Designing a minibinder against a thiol:disulfide interchange protein

The site on this Planctomycetota thiol:disulfide interchange protein posed a problem of mixed chemistry. Hydrophobic side chains lay among acidic and basic ones, next to a loop with exposed backbone. A binder had to cover the nonpolar surface without leaving polar groups stripped of water and short of partners.

The target, possibly a single domain of the protein: MSETKTKTKSDGIHPVNQSAYCFTFRNRIRMRLLASLTFCLLFFSTASAEIRWNNSIESTIESARASRKPILVFVTTDWCHFCKKMKQETWSAPNVSVPISQHFETLILDGDRNKEVVNKMGLKSFPVTLLYTPDGHFVDQQNGYMSTAKVMTWLNSKLR

The starting minibinder, 78 residues long: QRRRRLSRRIVRRIVRALRRAGGNRSYFFLFQIIFELRQAGFSPAEILAGIREAHRRGLITDRDFEVLYEIARRRAAQ

Predicted complex (target, then binder):
């Protein structure tokens, strides 16, 4: 037999079952999943936008002159708990980050590394979020923590 | 001389920009004035001289001078 011939022929379980198993499970699922995931990933990647914070005033002004977008400035410190909370929650939520990424030039300033600038801006406490026109005219500011809902209400009221 | 002509040109640009701004002269607006002077080809030293001249002639306020001069001085160090 017996064992050698039967194992060679009962590799019919191997070829048929393995082919049917590979054909129905591995090849079909992987090919369709890969095509679907590639298409979905490209679509979802283009629909999701994280805020790209500039840390250079000069670069931000240059970009705003070119894009004609208003300038949103977020002033923080490393020791500020509410600043950290806004970075982790408010600015990261897609209902905030997507429209802000699309319509604003965004600048982050560390108040300890920019003490003279922050002093000339008249800022004494953090966080602060400020809004300027593309030409650098002051529009408004909000002192302290803002939720996602508060940011969107505020910006919508100033940019109509 | 050439320095005096350049200084008058810078003074004129600063005064014109401030008049268009009216009372809304934020730090970012004043920063943009210096940026535009650099883009127009004036050197840091010429810009500093022009700001001093505008102040000496009473054409800009002490507050605007302090902000403009600090911005221009920092950019000259770069």
């Amino acid at each position: 037999m017996s064992e050698t011939k039967t194992k060679t022929k009962s590799d019919g379980i191997h070829p048929v079952n393995q082919s049917a198993y590979c054909f129905t499970f591995r090849n079909r699922i992987r090919m369709r999943l890969l095509a679907s995931l590639t298409f979905c990933l490209l679509f979802f990647s283009t629909a999701s936008a994280e805020i790209r914070w500039n840390n250079s005033i000069e670069s931000t002004i240059e970009s705003a002159r070119a894009s004609r977008k208003p300038i949103l400035v977020f002033v923080t410190t490393d020791w500020c708990h509410f600043c950290k909370k806004m970075k982790q929650e408010t600015w990261s939520a897609p209902n905030v980050s997507v429209p802000i990424s699309q319509h604003f030039e965004t600048l982050i300033l560390d108040g300890d590394r920019n003490k003279e600038v922050v002093n000339k801006m008249g800022l004494k406490s953090f966080p602060v979020t400020l809004l300027y026109t593309p030409d650098g005219h002051f529009v408004d500011q909000q002192n302290g923590y803002m939720s996602t809902a508060k940011v969107m209400t505020w910006l919508n009221s100033k940019l109509r | 001389q050439r320095r005096r002509r350049l200084s008058r040109r810078i003074v004129r640009r600063i005064v014109r920009a401030l008049r268009r701004a009216g009372g809304n002269r934020s730090y970012f607006f004043l920063f943009q004035i210096i940026f535009e002077l650099r883009q127009a080809g004036f050197s840091p030293a010429e810009i500093l001289a022009g700001i001093r001249e505008a102040h000496r002639r009473g054409l800009i306020t002490d507050r605007d001078f302090e902000v403009l001069y600090e911005i221009a001085r920092r950019r000259a160090a770069q």

In the starting model, the binder's second helix lay across target I57, I61 and Y132 and reached the target loop around G136. Its fourth helix faced target E58 and E116. A script chose the substitutions, making each variant from the parent sequence, meaning the best design up to that point. All structures and binding outcomes here were predicted by computer, and none was measured.

1. With Q32→M and E70→H made together, the variant's predicted hold on the target was firmer than that of the starting design. In the second helix, M32 kept the glutamine's contacts with target I61 and D135 and added G136. In the fourth helix, E70 had sat near the like charge of target E116, whereas H70 hydrogen-bonded to that residue and packed against both it and K120. Better nonpolar packing and relief of repulsion were both plausible causes, but the pairing left their shares unknown. Both substitutions entered the parent sequence.

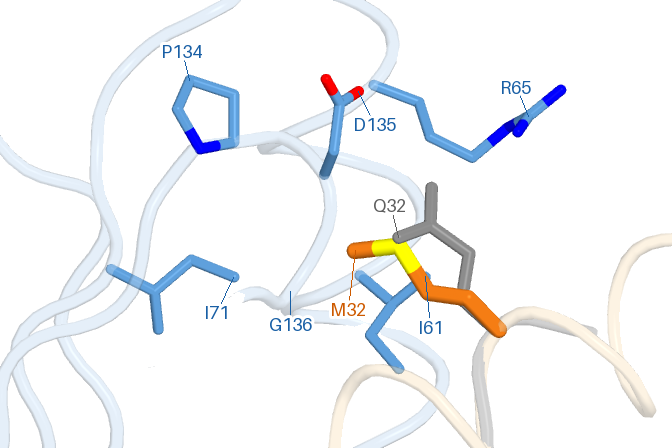
Q32→M near target I61, D135 and G136, with the old side chain in gray, the new one in orange and target residues in blue. Throughout, dashed lines are the polar contacts of just the one model drawn; only those that persist from model to model count as bonds in the text.

2. F28→M, in the second helix, appeared beneficial to predicted binding. The phenylalanine had reached target I71, V73 and L107 as well as I57, I61, Y132 and G136, and methionine kept only the latter group. Elsewhere, binder E36 gained packing against target R65, and binder E66 lost its salt bridge to K120. A flexible chain may have settled into this hydrophobic hollow more easily than a rigid ring, although the contacts alone did not explain the gain. M28 was carried forward.

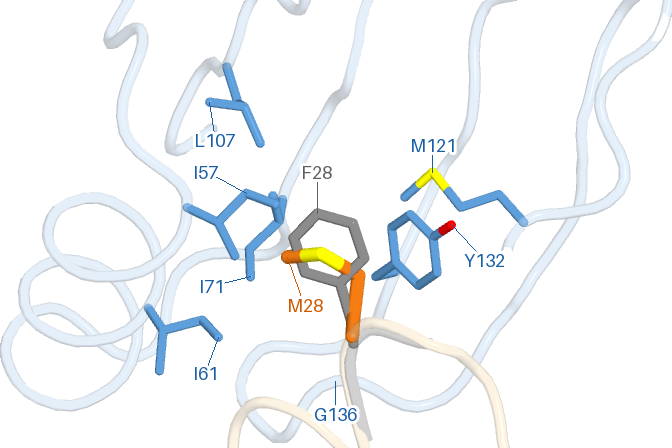
F28→M among target I57, I61, I71, L107, M121, Y132 and G136.

3. Predicted affinity after F31→L stood far below that of the parent sequence. From the second helix, F31 had rested on target I57, E58 and I61, but with leucine the model found no reliable placement for the binder. Since leucine is also hydrophobic, the result suggested that the broad, flat shape of the ring mattered. The parent kept F31.

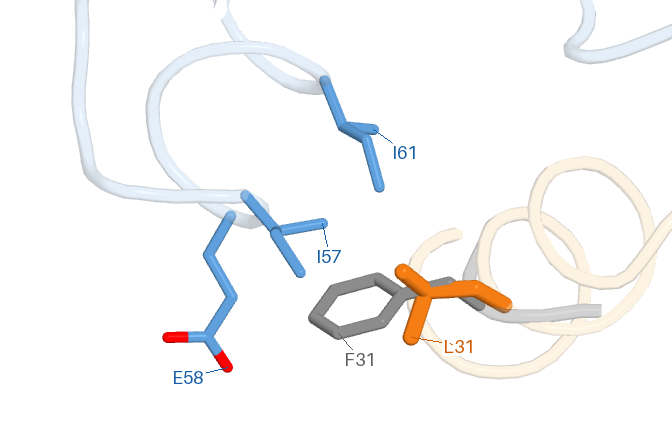
F31→L beside target I57, E58 and I61.

4. The A21→L variant showed greatly reduced binding in the prediction. A21, in the first helix, had only grazed target H137, and the leucine variant could not be docked with confidence. The larger side chain may have crowded the target loop or disturbed the binder's own packing, so a residue with little contact was not necessarily free to grow. Alanine stayed.

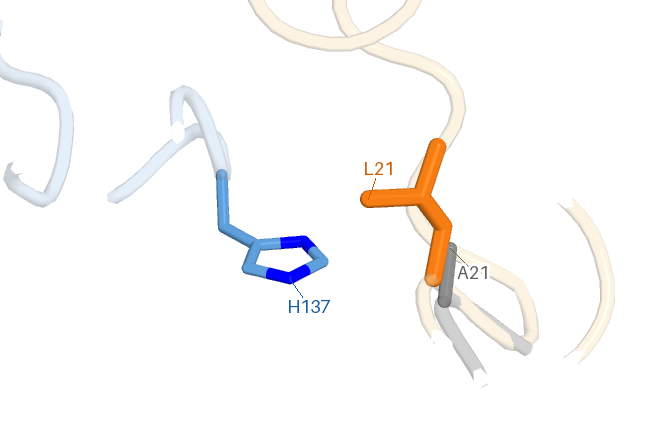
A21→L near target H137, with the variant laid onto the earlier design's pose.

5. The model suggested that F31→V hindered recognition of the target. Valine still touched target I57 and I61 but lost the ring's contact with E58, and a salt bridge between binder E66 and target K120 did not make up the difference. This again pointed to a need for the ring, though the contacts left unclear why valine did less harm than the larger leucine. The substitution was dropped.

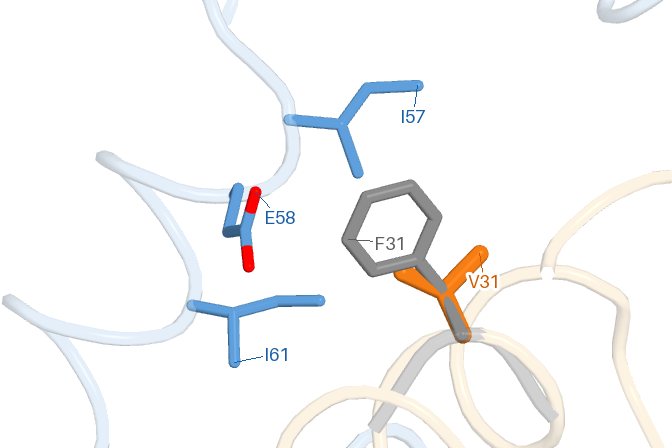
F31→V beside target I57, E58 and I61.

6. Once R75→N was made, the binder was expected to grip the target far more loosely than the parent sequence did. From the fourth helix, R75 had packed against target E58 and formed a salt bridge with it. The asparagine variant had no dependable bound arrangement. Short and neutral, asparagine presumably supplied neither the reach nor the charge to engage that glutamate. R75 was retained.

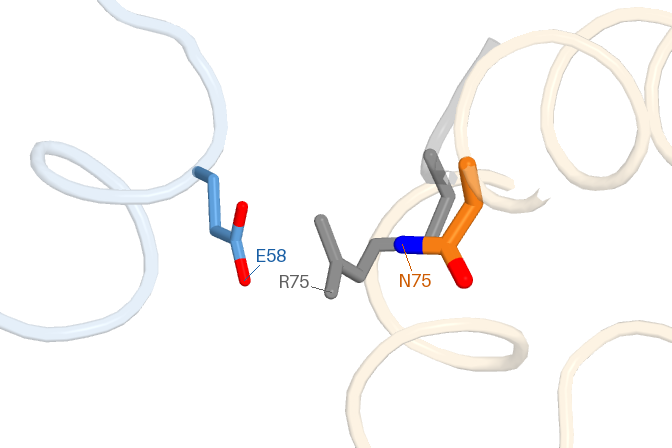
R75→N near target E58, with the variant laid onto the earlier design's pose.

7. Judged against the parent sequence, the F31→Y variant had a firmer modelled hold on the target. Tyrosine preserved the packing on target I57, E58 and I61, while binder V67 gained a contact with K120. The added hydroxyl may have suited a spot where nonpolar surface met a carboxylate, although it made no hydrogen bond to the target in this model. Y31 joined the parent sequence.

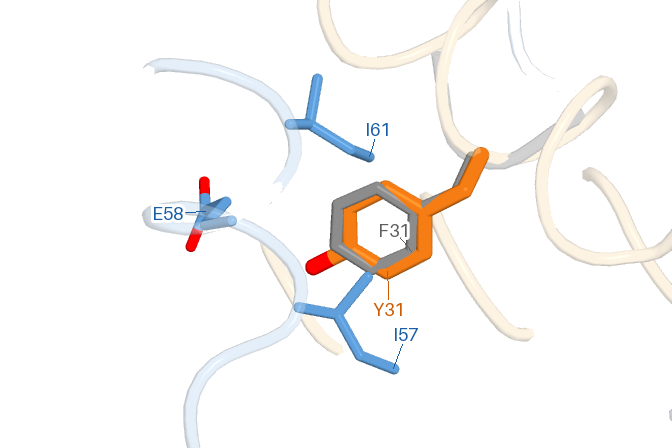
F31→Y beside target I57, E58 and I61.

8. F35→E, in the second helix, appeared to benefit computed binding. F35 had touched target E58, I61, E62 and R65, whereas E35 touched only E58 and I61 and brought a like charge close to E58. Around it, binder Y31 gained a hydrogen bond to target E58, N24 a backbone hydrogen bond to H137, and R74 packing against V117. The salt bridge from binder E36 to target R65 and the contact from V67 to K120 were lost. Because the glutamate itself looked locally unfavorable, the gain probably came from the way its neighbors resettled. E35 was carried forward.

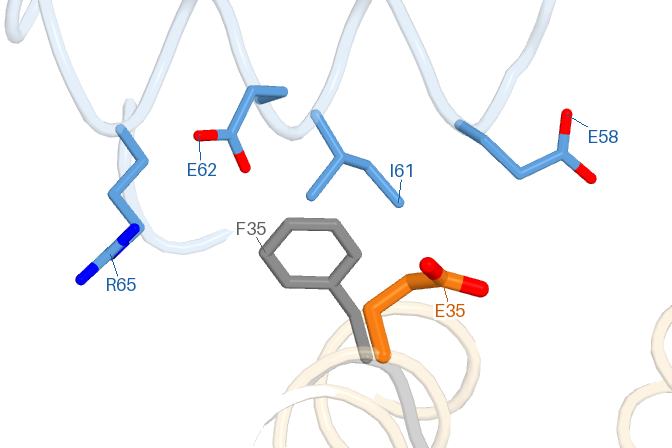
F35→E near target E58, I61, E62 and R65.

9. Computed affinity after M28→V stood about level with that of the parent sequence. By this stage M28 touched target I61, Y132 and G136, and valine gave up I61 at no evident cost. Together with variant 2, this suggested that a modest nonpolar side chain was enough here and that the hollow did not need filling to its depth. The parent kept M28.

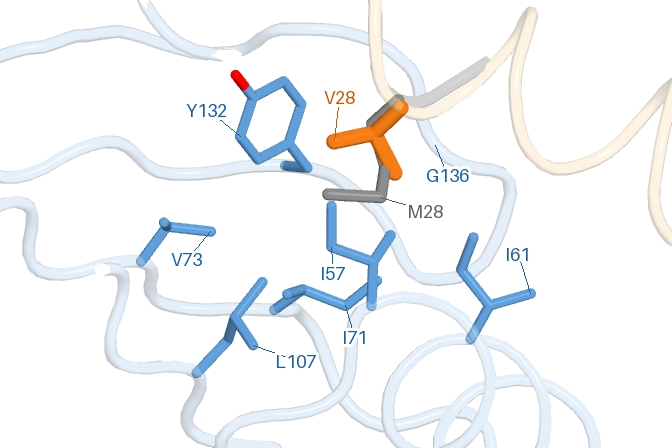
M28→V among target I57, I61, I71, V73, L107, Y132 and G136.

10. The R75→F variant showed reduced predicted binding. Phenylalanine made no persistent contact with the target, so both the packing and the salt bridge with E58 disappeared, although binder H70 regained a hydrogen bond to target E116. Bulk apparently could not replace a positive charge. The substitution was not adopted.

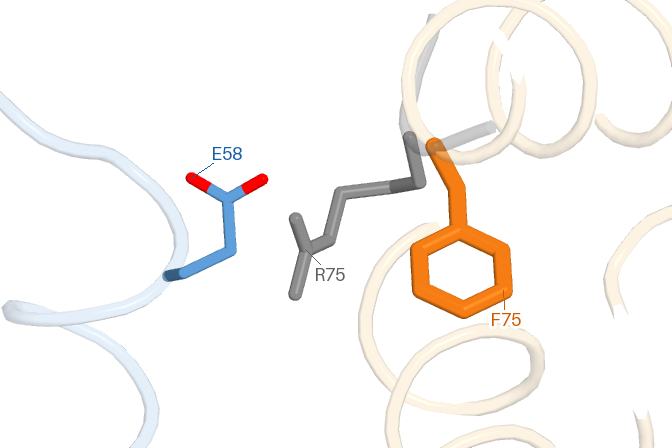
R75→F near target E58.

11. According to the model, the reversion Y31→F greatly hindered recognition of the target. The ring still lay on target I57, E58 and I61, but the hydrogen bond to E58 was gone. Binder E35 also lost contact with E58, and R74 with V117. The same hydroxyl had made a smaller difference in variant 7, which suggested that the arrangement adopted with E35 had come to depend on it. Y31 remained.

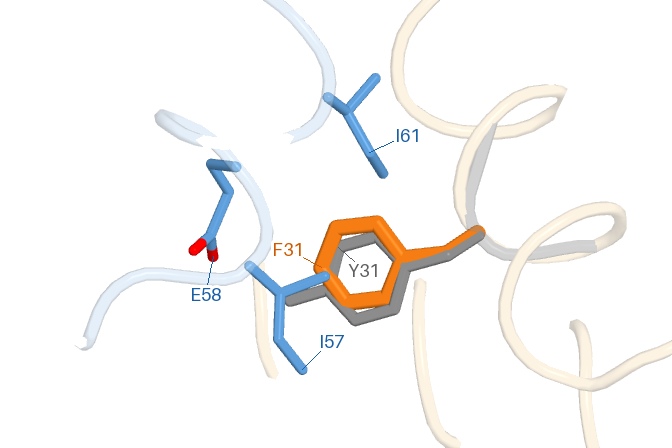
Y31→F beside target I57, E58 and I61.

12. With Y31→E in place, the predicted grip was far looser than that of the parent sequence. The tyrosine's packing and hydrogen bond gave way to a complex that could not be modelled with confidence. Glutamate removed the aromatic cover from target I57 and I61 and would have put another negative charge beside E58, and either change could have been costly. The parent was unchanged.

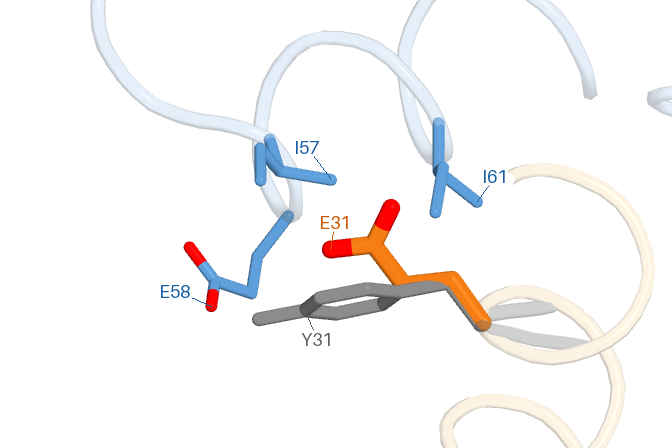
Y31→E beside target I57, E58 and I61, with the variant laid onto the earlier design's pose.

13. The M32→I variant's computed hold was neither clearly firmer nor looser than that of the parent sequence. Isoleucine kept target I61 and D135 but lost G136, and binder N24 lost its backbone hydrogen bond to H137. Those contacts seemed dispensable here, and a branched nonpolar chain served about as well as an unbranched one. M32 stayed.

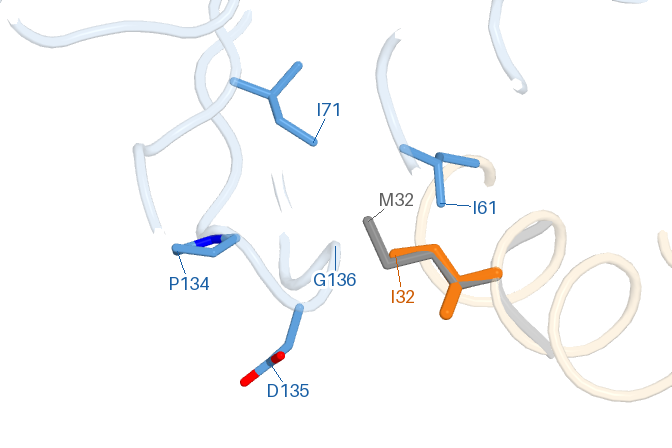
M32→I near target I61, D135 and G136.

14. Q39→H appeared inconsequential for predicted binding. In the second helix, Q39 had only brushed target E62 and R65, while histidine hydrogen-bonded to both. Hydrogen bonds at the edge of an interface often just replace bonds to water, which may explain why these brought no clear gain. The parent kept Q39.

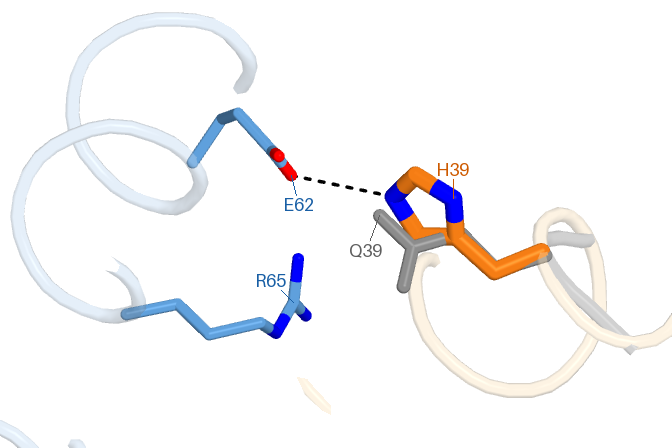
Q39→H near target E62 and R65.

15. Modelled affinity after the paired substitutions F29→K and R75→E stood far below that of the parent sequence. F29, in the second helix, had packed on target H137 and made a backbone-to-backbone hydrogen bond with G136, while R75 had paired with E58. No trustworthy bound structure emerged. Reversing the charge opposite E58 was a likely cause, given variants 6 and 10, but the effect of lysine at 29 could not be separated from it. Neither substitution was kept.

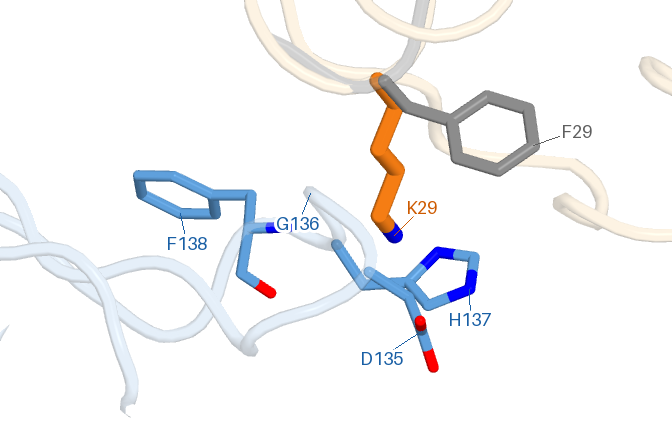
F29→K near target D135, G136, H137 and F138, with the variant laid onto the earlier design's pose.

16. The H70→M variant showed sharply reduced binding in the model. H70 had packed against target E116, V117 and K120. Methionine kept E116 and K120 but lost V117, while binder Q39 gained a hydrogen bond to R65. A compact polar ring may have suited this charged patch better than a flexible nonpolar chain, but so small a change in contacts did not fully explain the loss. H70 was retained.

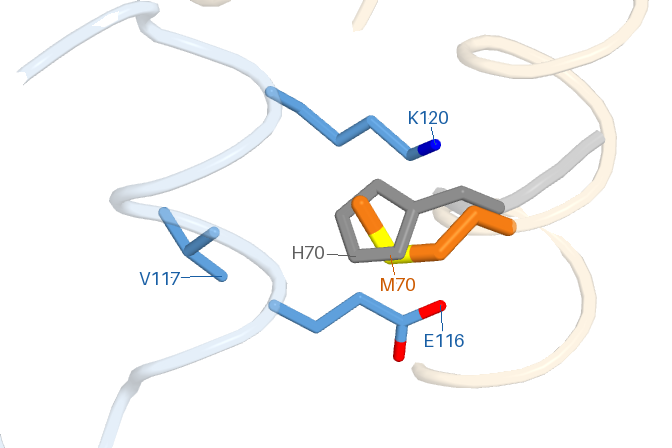
H70→M beside target E116, V117 and K120.

The best design overall was variant 8, which carried F28→M, F31→Y, Q32→M, F35→E and E70→H. It was predicted to bind far better than the starting design, and its interface was modelled with confidence.

Its sequence: QRRRRLSRRIVRRIVRALRRAGGNRSYMFLYMIIEELRQAGFSPAEILAGIREAHRRGLITDRDFEVLYHIARRRAAQ

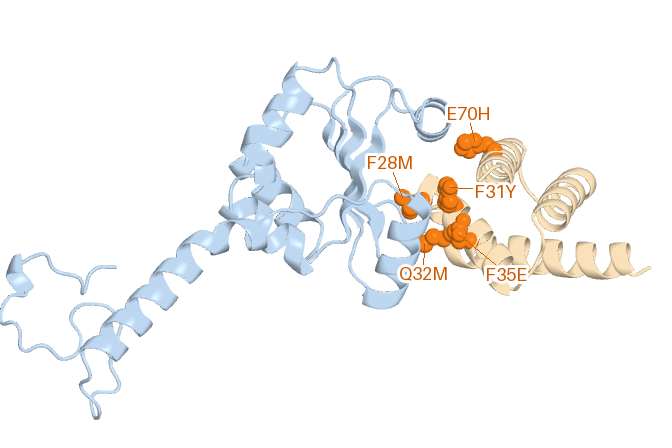
The whole final complex, with the target in pale blue, the binder in pale orange and side chains that differ from the start as orange spheres.

The predictions favored a binder organized around target E58 and the neighboring I57 and I61. Binder position 31 called for an aromatic ring, preferably tyrosine with its hydroxyl available to E58, and position 75 for the long, positive side chain of arginine. Histidine was preferred to methionine at 70, against target E116, V117 and K120. Medium-sized nonpolar residues sufficed at 28 and 32, and glutamate outdid phenylalanine at 35, probably indirectly. Binder N24, S26 and F29 held the target loop from G136 to F138, and Y27 covered V117, K120 and M121, though none of these was substituted alone. The predictions argued against aliphatic or acidic residues at 31, loss of the charge at 75 and leucine in place of the small A21, and they gave no reward for extra hydrogen bonds at 39.